Target, a metallo-beta-lactamase domain-containing protein from Kwoniella (possibly a single domain of it): MSITVEFHEVVSLPHQQDIFQTTVEVDWFKPFANAFGAVHKRGHPGHHQSPFSYQYIVERPHGGGMMLIDPSLSPVRLGLDQVPDLKIWVVTRGD

Starting design, a 92-residue minibinder: MSERVRAVRAAYRLLRRVPPEEMTDEQLEASISALVGQGRQDRRDLAALRRMPLSEKTREERVREAVIPVELDYIREMLRILRSVLRRRRRQ

Computed backbone of the complex, before any changes:
């Protein structure tokens, strides 16, 4: 039981830049931070920041605006397990 | 590229590589000035984005509107730390 998640890494200031994008299957019971950490570690050599320390932004399922989520929670804990095409923006500091 | 943008890039490079306690007073002051300026710009940008109806925003604008508060929180925390270091040095 999984959902398809499109992660976008956004490096902040001085100007926002989308620097990394990947699509993965996330288990219904797996924390989003663990899922991102698994793919981010391989894509960014030398990185040592915890994936739990970033801010995760999702687009609300029924349209509208964006919201911050607690990335220590899973799809089922956040009520996102039924979203067919979930996009998450992860705000990092780059290196 | 404007002098303001250059100063902000320099400040962020320092913050990633040098502990604030090891920065010179000049580096601390330059970084504080750059972060204050960037924070003012971010607040202006956020206000402009918030005035737009949601139906008129692109996804990119909606994402930026959500990211700016995260960056303002970071700026606030860094300013707190940098100013604290300067205050401690001036007491000695």
């Amino acid at each position: 039981m999984s959902i398809t998640v499109e992660f976008h890494e956004v490096v902040s200031l001085p100007h926002q830049q989308d620097i990394f994008q990947t699509t993965v299957e996330v288990d219904w019971f797996k924390p989003f931070a663990n899922a991102f950490g698994a793919v981010h570690k391989r894509g960014h050599p030398g990185h040592h920041q915890s994936p739990f320390s970033y801010q995760y932004i999702v687009e609300r399922p029924h349209g509208g605006g964006m919201m911050l989520i607690d990335p220590s929670l899973s799809p089922v804990r956040l009520g996102l397990d039924q979203v067919p095409d979930l996009k998450i923006w992860v705000v990092t500091r780059g290196d | 590229m404007s002098e303001r943008v250059r100063a902000v890039r320099a400040a962020y490079r320092l913050l990633r590589r040098v502990p604030p306690e090891e920065m010179t007073d000049e580096q601390l002051e330059a970084s504080i000035s750059a972060l204050v300026g960037q924070g003012r710009q971010d607040r202006r940008d956020l206000a402009a984005l918030r005035r737009m109806p949601l139906s008129e925003k692109t996804r990119e604008e909606r994402v930026r509107e959500a990211v700016i508060p995260v960056e303002l929180d970071y700026i606030r925390e860094m300013l707190r730390i940098l100013r604290s270091v300067l205050r401690r040095r001036r007491r000695q």

The site comprised a strand surface bearing target Ile57, Met66, Trp89 and Val91, the charged target residues Glu59 and Lys87, and loops that included Ser12 to Gln17 and Arg93 to Asp95. The binder laid helix 3 across the strands, while helix 1 met target Leu13 and Pro14. All structures and outcomes were computed, and none was confirmed by experiment. Mutations refer to the binder, and each was made on the working design, the best obtained up to that point.

According to the prediction, the Arg9Leu mutant bound about as well as the starting design, which was retained. Leucine rested against target Pro14 from helix 1 as arginine had, suggesting that the contact needed only an aliphatic stretch. A salt bridge between binder Glu71 and target Arg93 disappeared without evident net cost.

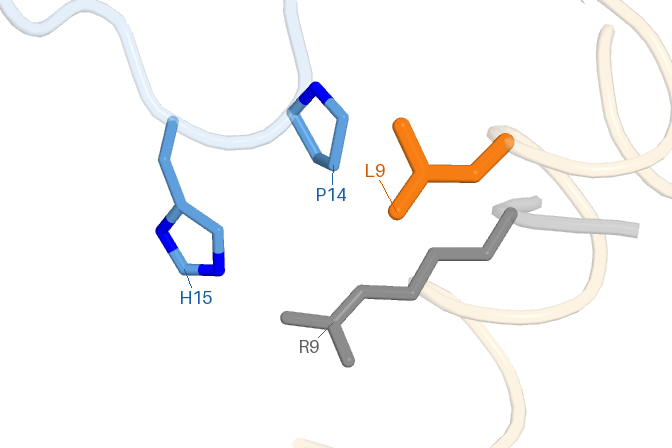
Arg9Leu beside target Pro14 and His15, with the old side chain in gray, the new one in orange and target residues in blue. These views use one predicted model apiece and draw its polar contacts as dashes; only those that persist from model to model count as bonds in the text.

Val67Leu likely made the binder much looser and was discarded. Valine had sat against target Val91 in the middle of helix 3, whereas the mutant could not be placed reliably on the target. The longer leucine may have been too large for a closely fitted hydrophobic contact.

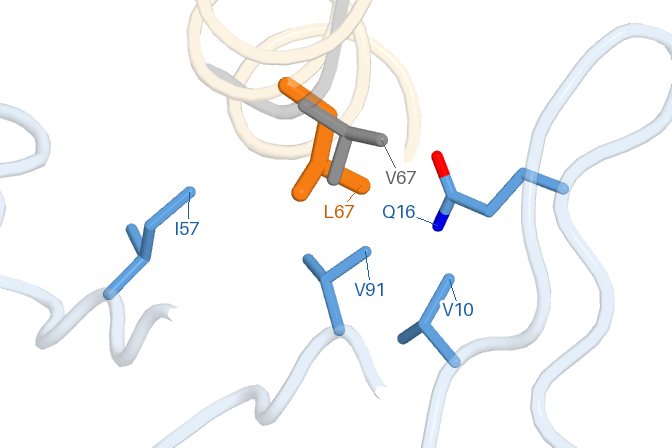
Val67Leu with target Val10, Gln16, Ile57 and Val91.

Predicted binding under Arg64Tyr was severely impaired. This helix 3 arginine had only grazed target Gln16, yet the tyrosine mutant had no dependable binding arrangement. So slight a contact did not explain so large an effect.

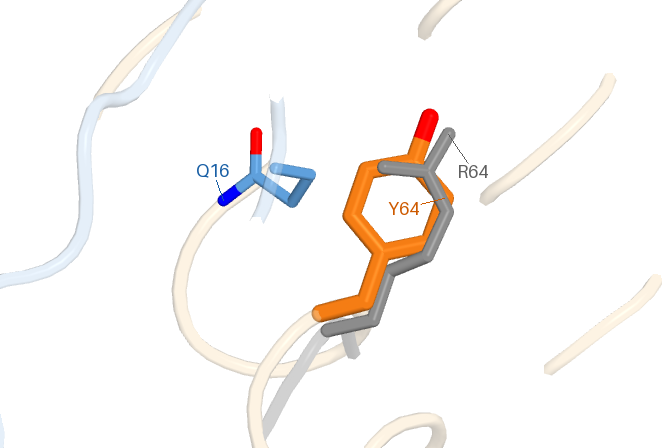
Arg64Tyr with target Gln16.

Arg64Ala was also predicted to bind far worse than the working design, and its position on the target was again uncertain. Since a small side chain fared as badly as an aromatic one, crowding alone was an unlikely cause. The length or charge of arginine may have mattered, and it was retained.

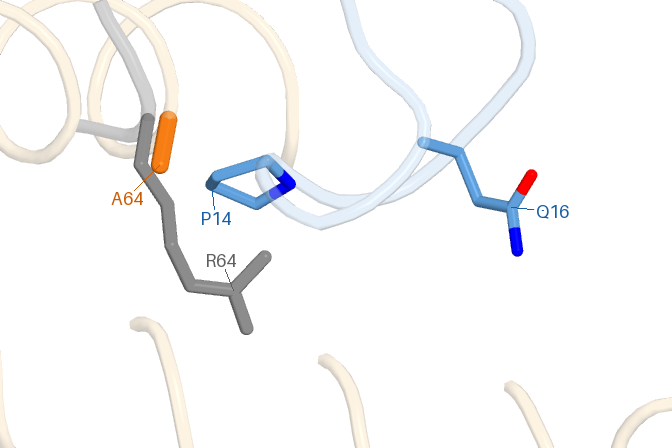
Arg64Ala with target Pro14 and Gln16.

Arg59Tyr likely loosened binding and was not kept. From helix 3, arginine had formed a salt bridge with target Glu59 and leaned on target Trp89. Tyrosine hydrogen-bonded to that glutamate and lay against it, as well as target Met66 and Trp89, but the broader contact apparently did not make up for the lost charge pairing.

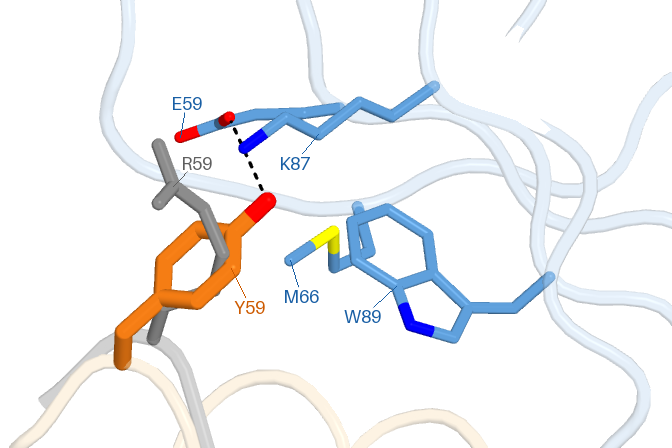
Arg59Tyr with target Glu59, Met66, Lys87 and Trp89.

Binding under Arg16Trp was computed to be greatly impaired. The helix 1 arginine had just brushed target Arg93, and no trustworthy complex emerged with tryptophan. A rigid indole may have suited this polar loop poorly, although the original contact offered little explanation.

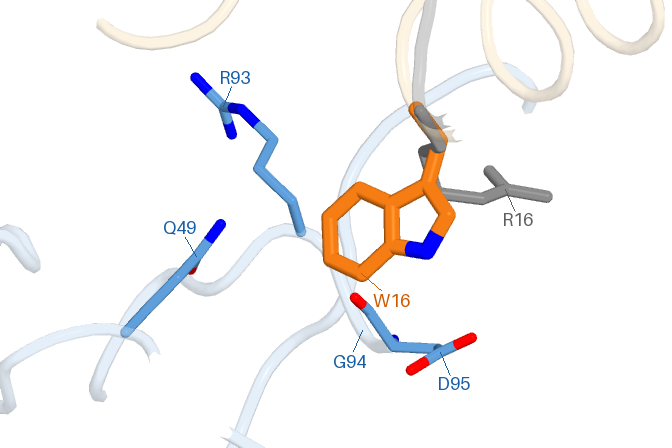
Arg16Trp laid onto the earlier design's pose, with target Gln49, Arg93, Gly94 and Asp95.

According to the prediction, the Arg62Tyr mutant bound far worse than the working design. Arginine in helix 3 had paired its charged tip with target Glu59 while also lying against target Met66. The mutant's placement was unreliable, plausibly because tyrosine could not serve both roles.

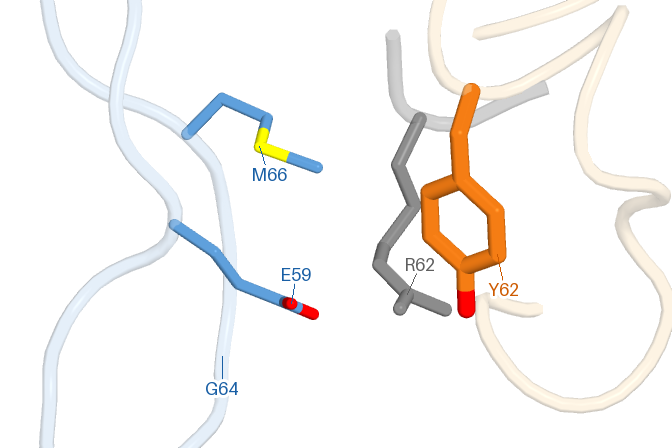
Arg62Tyr laid onto the earlier design's pose, with target Glu59, Gly64 and Met66.

Ala66Val likely made the binder much looser. Valine kept alanine's contacts with target Ile57 and Met66, but further along helix 3, binder Val70 lost target Val91 and binder Glu71 lost its salt bridge to target Arg93. The branched side chain may have nudged the helix away from the strands, so alanine stayed.

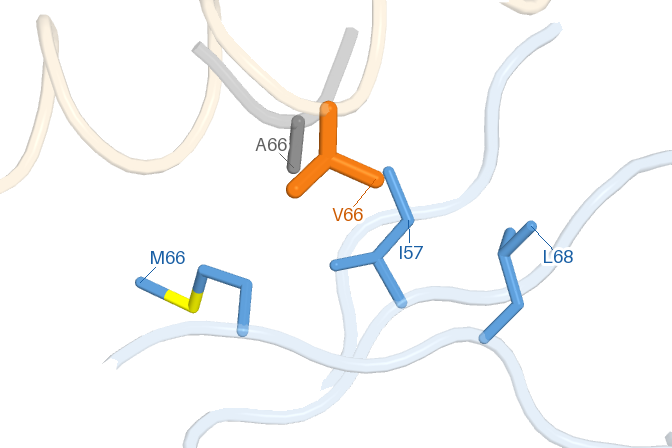
Ala66Val with target Ile57, Met66 and Leu68.

Modelled binding under Ile75Met was strongly impaired. Isoleucine in helix 3 had rested on target Leu13, whereas methionine made no persistent contact with the target. A new contact between binder Val67 and target Val10 did not compensate, suggesting that the compact isoleucine covered Leu13 better than a flexible chain could.

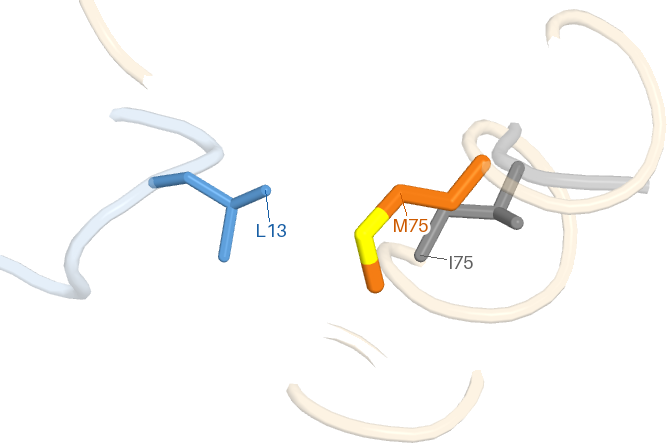
Ile75Met with target Leu13.

Arg59Glu was predicted to bind better and became the working design. The charge reversal preserved the contact with target Trp89 and exchanged the salt bridge to target Glu59 for one to target Lys87. The new pairing apparently outweighed the proximity of the two glutamates, perhaps because binder Arg62 was still available to balance the target's acidic residue.

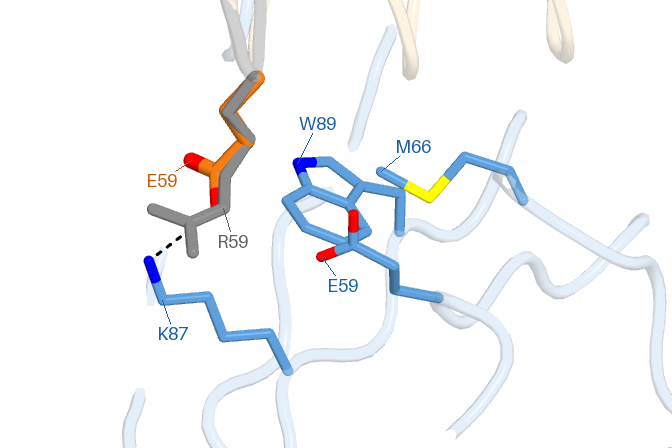
Arg59Glu with target Glu59, Met66, Lys87 and Trp89.

Arg17Glu likely made the binder looser than the new working design and was dropped. This helix 1 arginine had formed a salt bridge with target Asp95 in the starting design, but no longer held any lasting contact, and neither did glutamate. Direct contacts therefore did not explain the loss, though longer-range repulsion from Asp95 was possible.

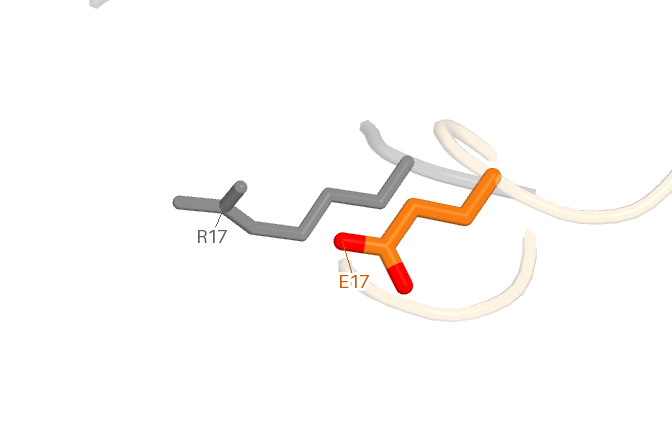
Arg17Glu, with no target residue close enough to be drawn.

Predicted binding under Arg9Lys was preserved, and the working design stayed unchanged. Lysine lay against target Pro14 just as arginine and leucine had. The three side chains share a run of nonpolar carbon atoms, which was probably all that the proline ring required.

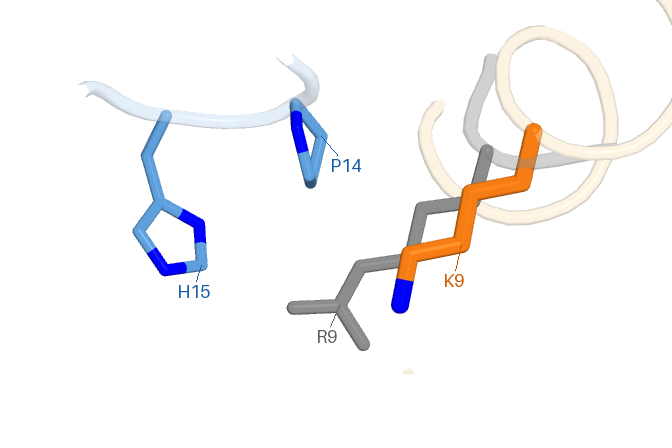
Arg9Lys with target Pro14 and His15.

According to the prediction, the Arg64Ser mutant bound far worse. In the working design, arginine now lay against target Gln16, which serine scarcely reached, and an added contact between binder Val67 and target Val10 did not rescue the mutant. Together with the tyrosine and alanine results, this suggested a need for a long, flexible or positive side chain beside that loop.

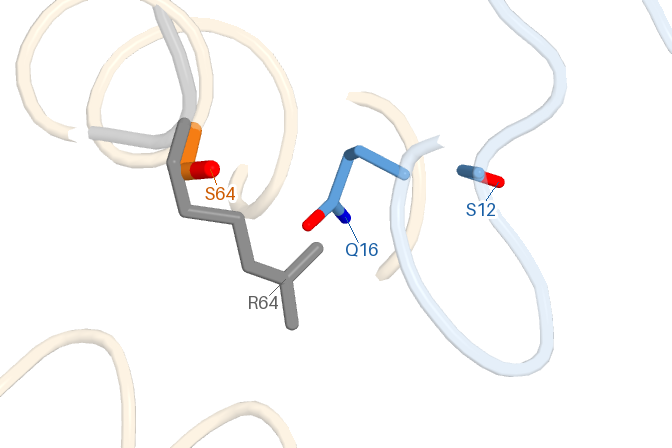
Arg64Ser with target Ser12 and Gln16.

Val63Ile likely loosened binding greatly. Valine in helix 3 had been seated against target Trp89, and the isoleucine mutant could not be positioned with any certainty. As at binder position 67, a single extra methylene group may have exceeded the room available over the strands.

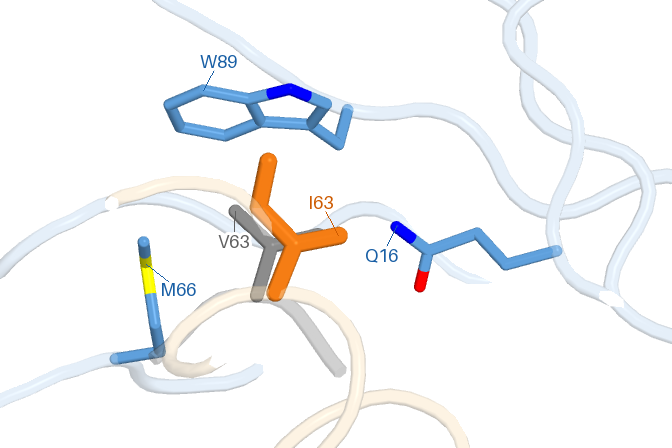
Val63Ile with target Gln16, Met66 and Trp89.

Binding under Ala66Leu was predicted to be impaired, although it added contacts. Leucine retained target Ile57 and Met66 and reached target Met67, while binder Val63 gained target Met66. Both enlargements of this alanine had thus been unfavorable, consistent with a spot where the helix needed to lie close. The milder penalty for leucine, albeit in a different background, may have reflected its greater helix propensity than valine.

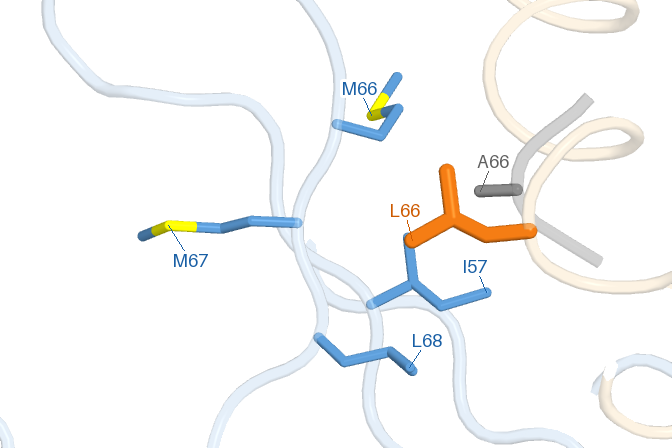
Ala66Leu with target Ile57, Met66, Met67 and Leu68.

The Tyr12Asn mutant was predicted to bind better, and it became the working design, carrying Arg59Glu forward. Tyrosine in helix 1 had leaned on target Leu13, whereas asparagine hydrogen-bonded to that residue's backbone. A short amide probably suited the exposed main chain of the loop, with other binder residues still covering the leucine side chain.

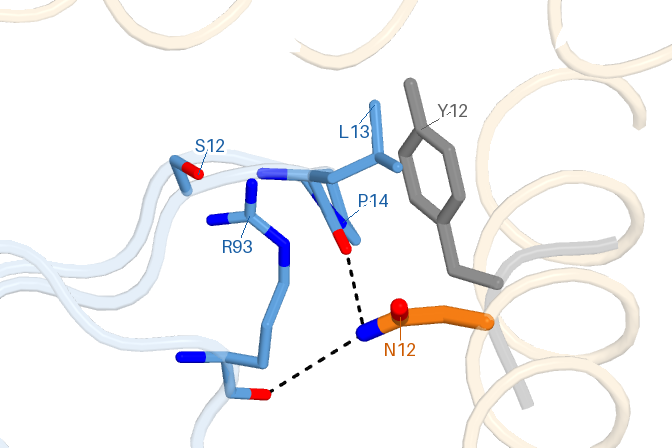
Tyr12Asn with target Ser12, Leu13, Pro14 and Arg93.

Asp25Thr likely made the binder neither tighter nor looser and was not adopted. Neither side chain at this helix 2 position engaged the target consistently, in keeping with a location away from the interface.

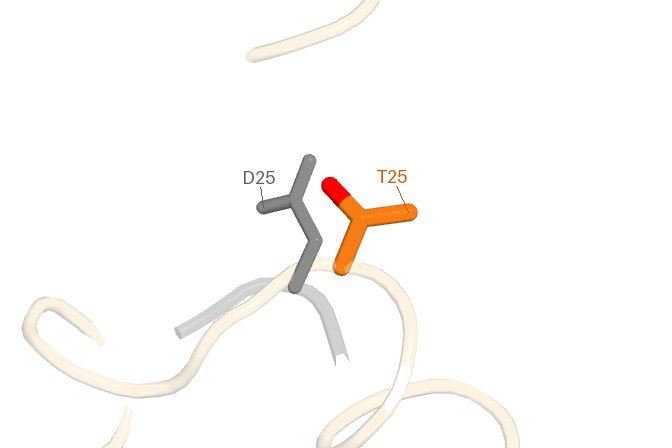
Asp25Thr, with no target residue near enough to be shown.

Computed binding under Glu59Tyr was severely impaired. Tyrosine lay against target Lys87 and Trp89 but could not form glutamate's salt bridge to the lysine. Binder Asn12 gained side-chain contact with target Leu13, but binder Leu54 lost target Gly64 and Gly65, and binder Arg62 lost target Met66. Tyrosine had now fallen short of both arginine and glutamate here, suggesting that a charge pairing was worth more than aromatic bulk.

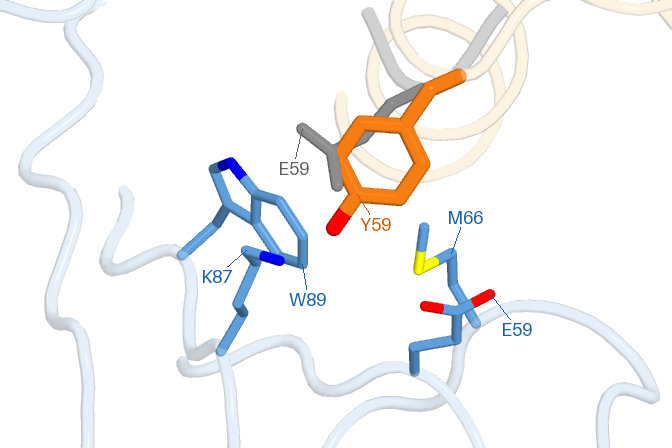
Glu59Tyr with target Glu59, Met66, Lys87 and Trp89.

The best design overall was Tyr12Asn+Arg59Glu, which had a confidently modelled interface and was predicted to bind far better than the starting design.

Final design: MSERVRAVRAANRLLRRVPPEEMTDEQLEASISALVGQGRQDRRDLAALRRMPLSEKTEEERVREAVIPVELDYIREMLRILRSVLRRRRRQ

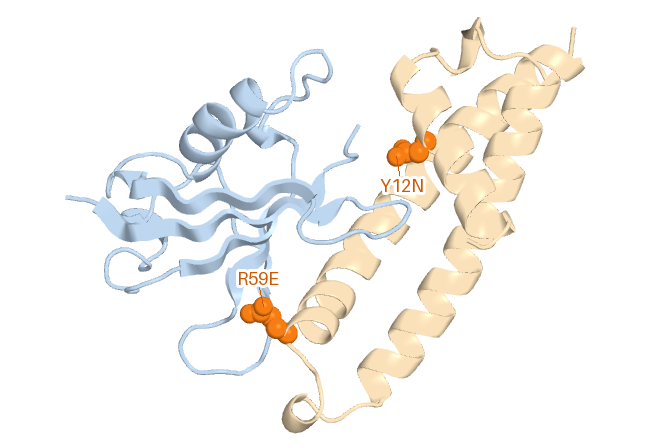
The whole final complex, with the target in pale blue, the binder in pale orange and the side chains that differ from the start as orange spheres.

Taken together, the predictions favored small hydrophobic side chains where helix 3 crossed the strands: binder Val63 on target Trp89, Ala66 on target Ile57 and Met66, and Val67 on target Val91. Every enlargement tried at these positions was unfavorable, even when it added contacts. At the charged edge, they favored glutamate at binder position 59 for target Lys87 and arginine at position 62 for target Glu59, with tyrosine a poor substitute for either.

At the loop around target Leu13, the predictions favored a short hydrogen-bonding side chain, binder Asn12, for the backbone and a branched hydrophobic one, binder Ile75, for the side chain. Binder Val8, Gln38, Glu71 and Tyr74 also surrounded this leucine but were not varied. Binder Arg16 and Arg64, which finally met target His47 and Asp95 and target His15 respectively, were best left in place, as was Arg17, while positions 9 and 25 tolerated the changes tried. The modelled interface therefore called for a close-lying helix flanked by matched charges, without added bulk over the strands and without replacing arginines merely because their contacts looked slight.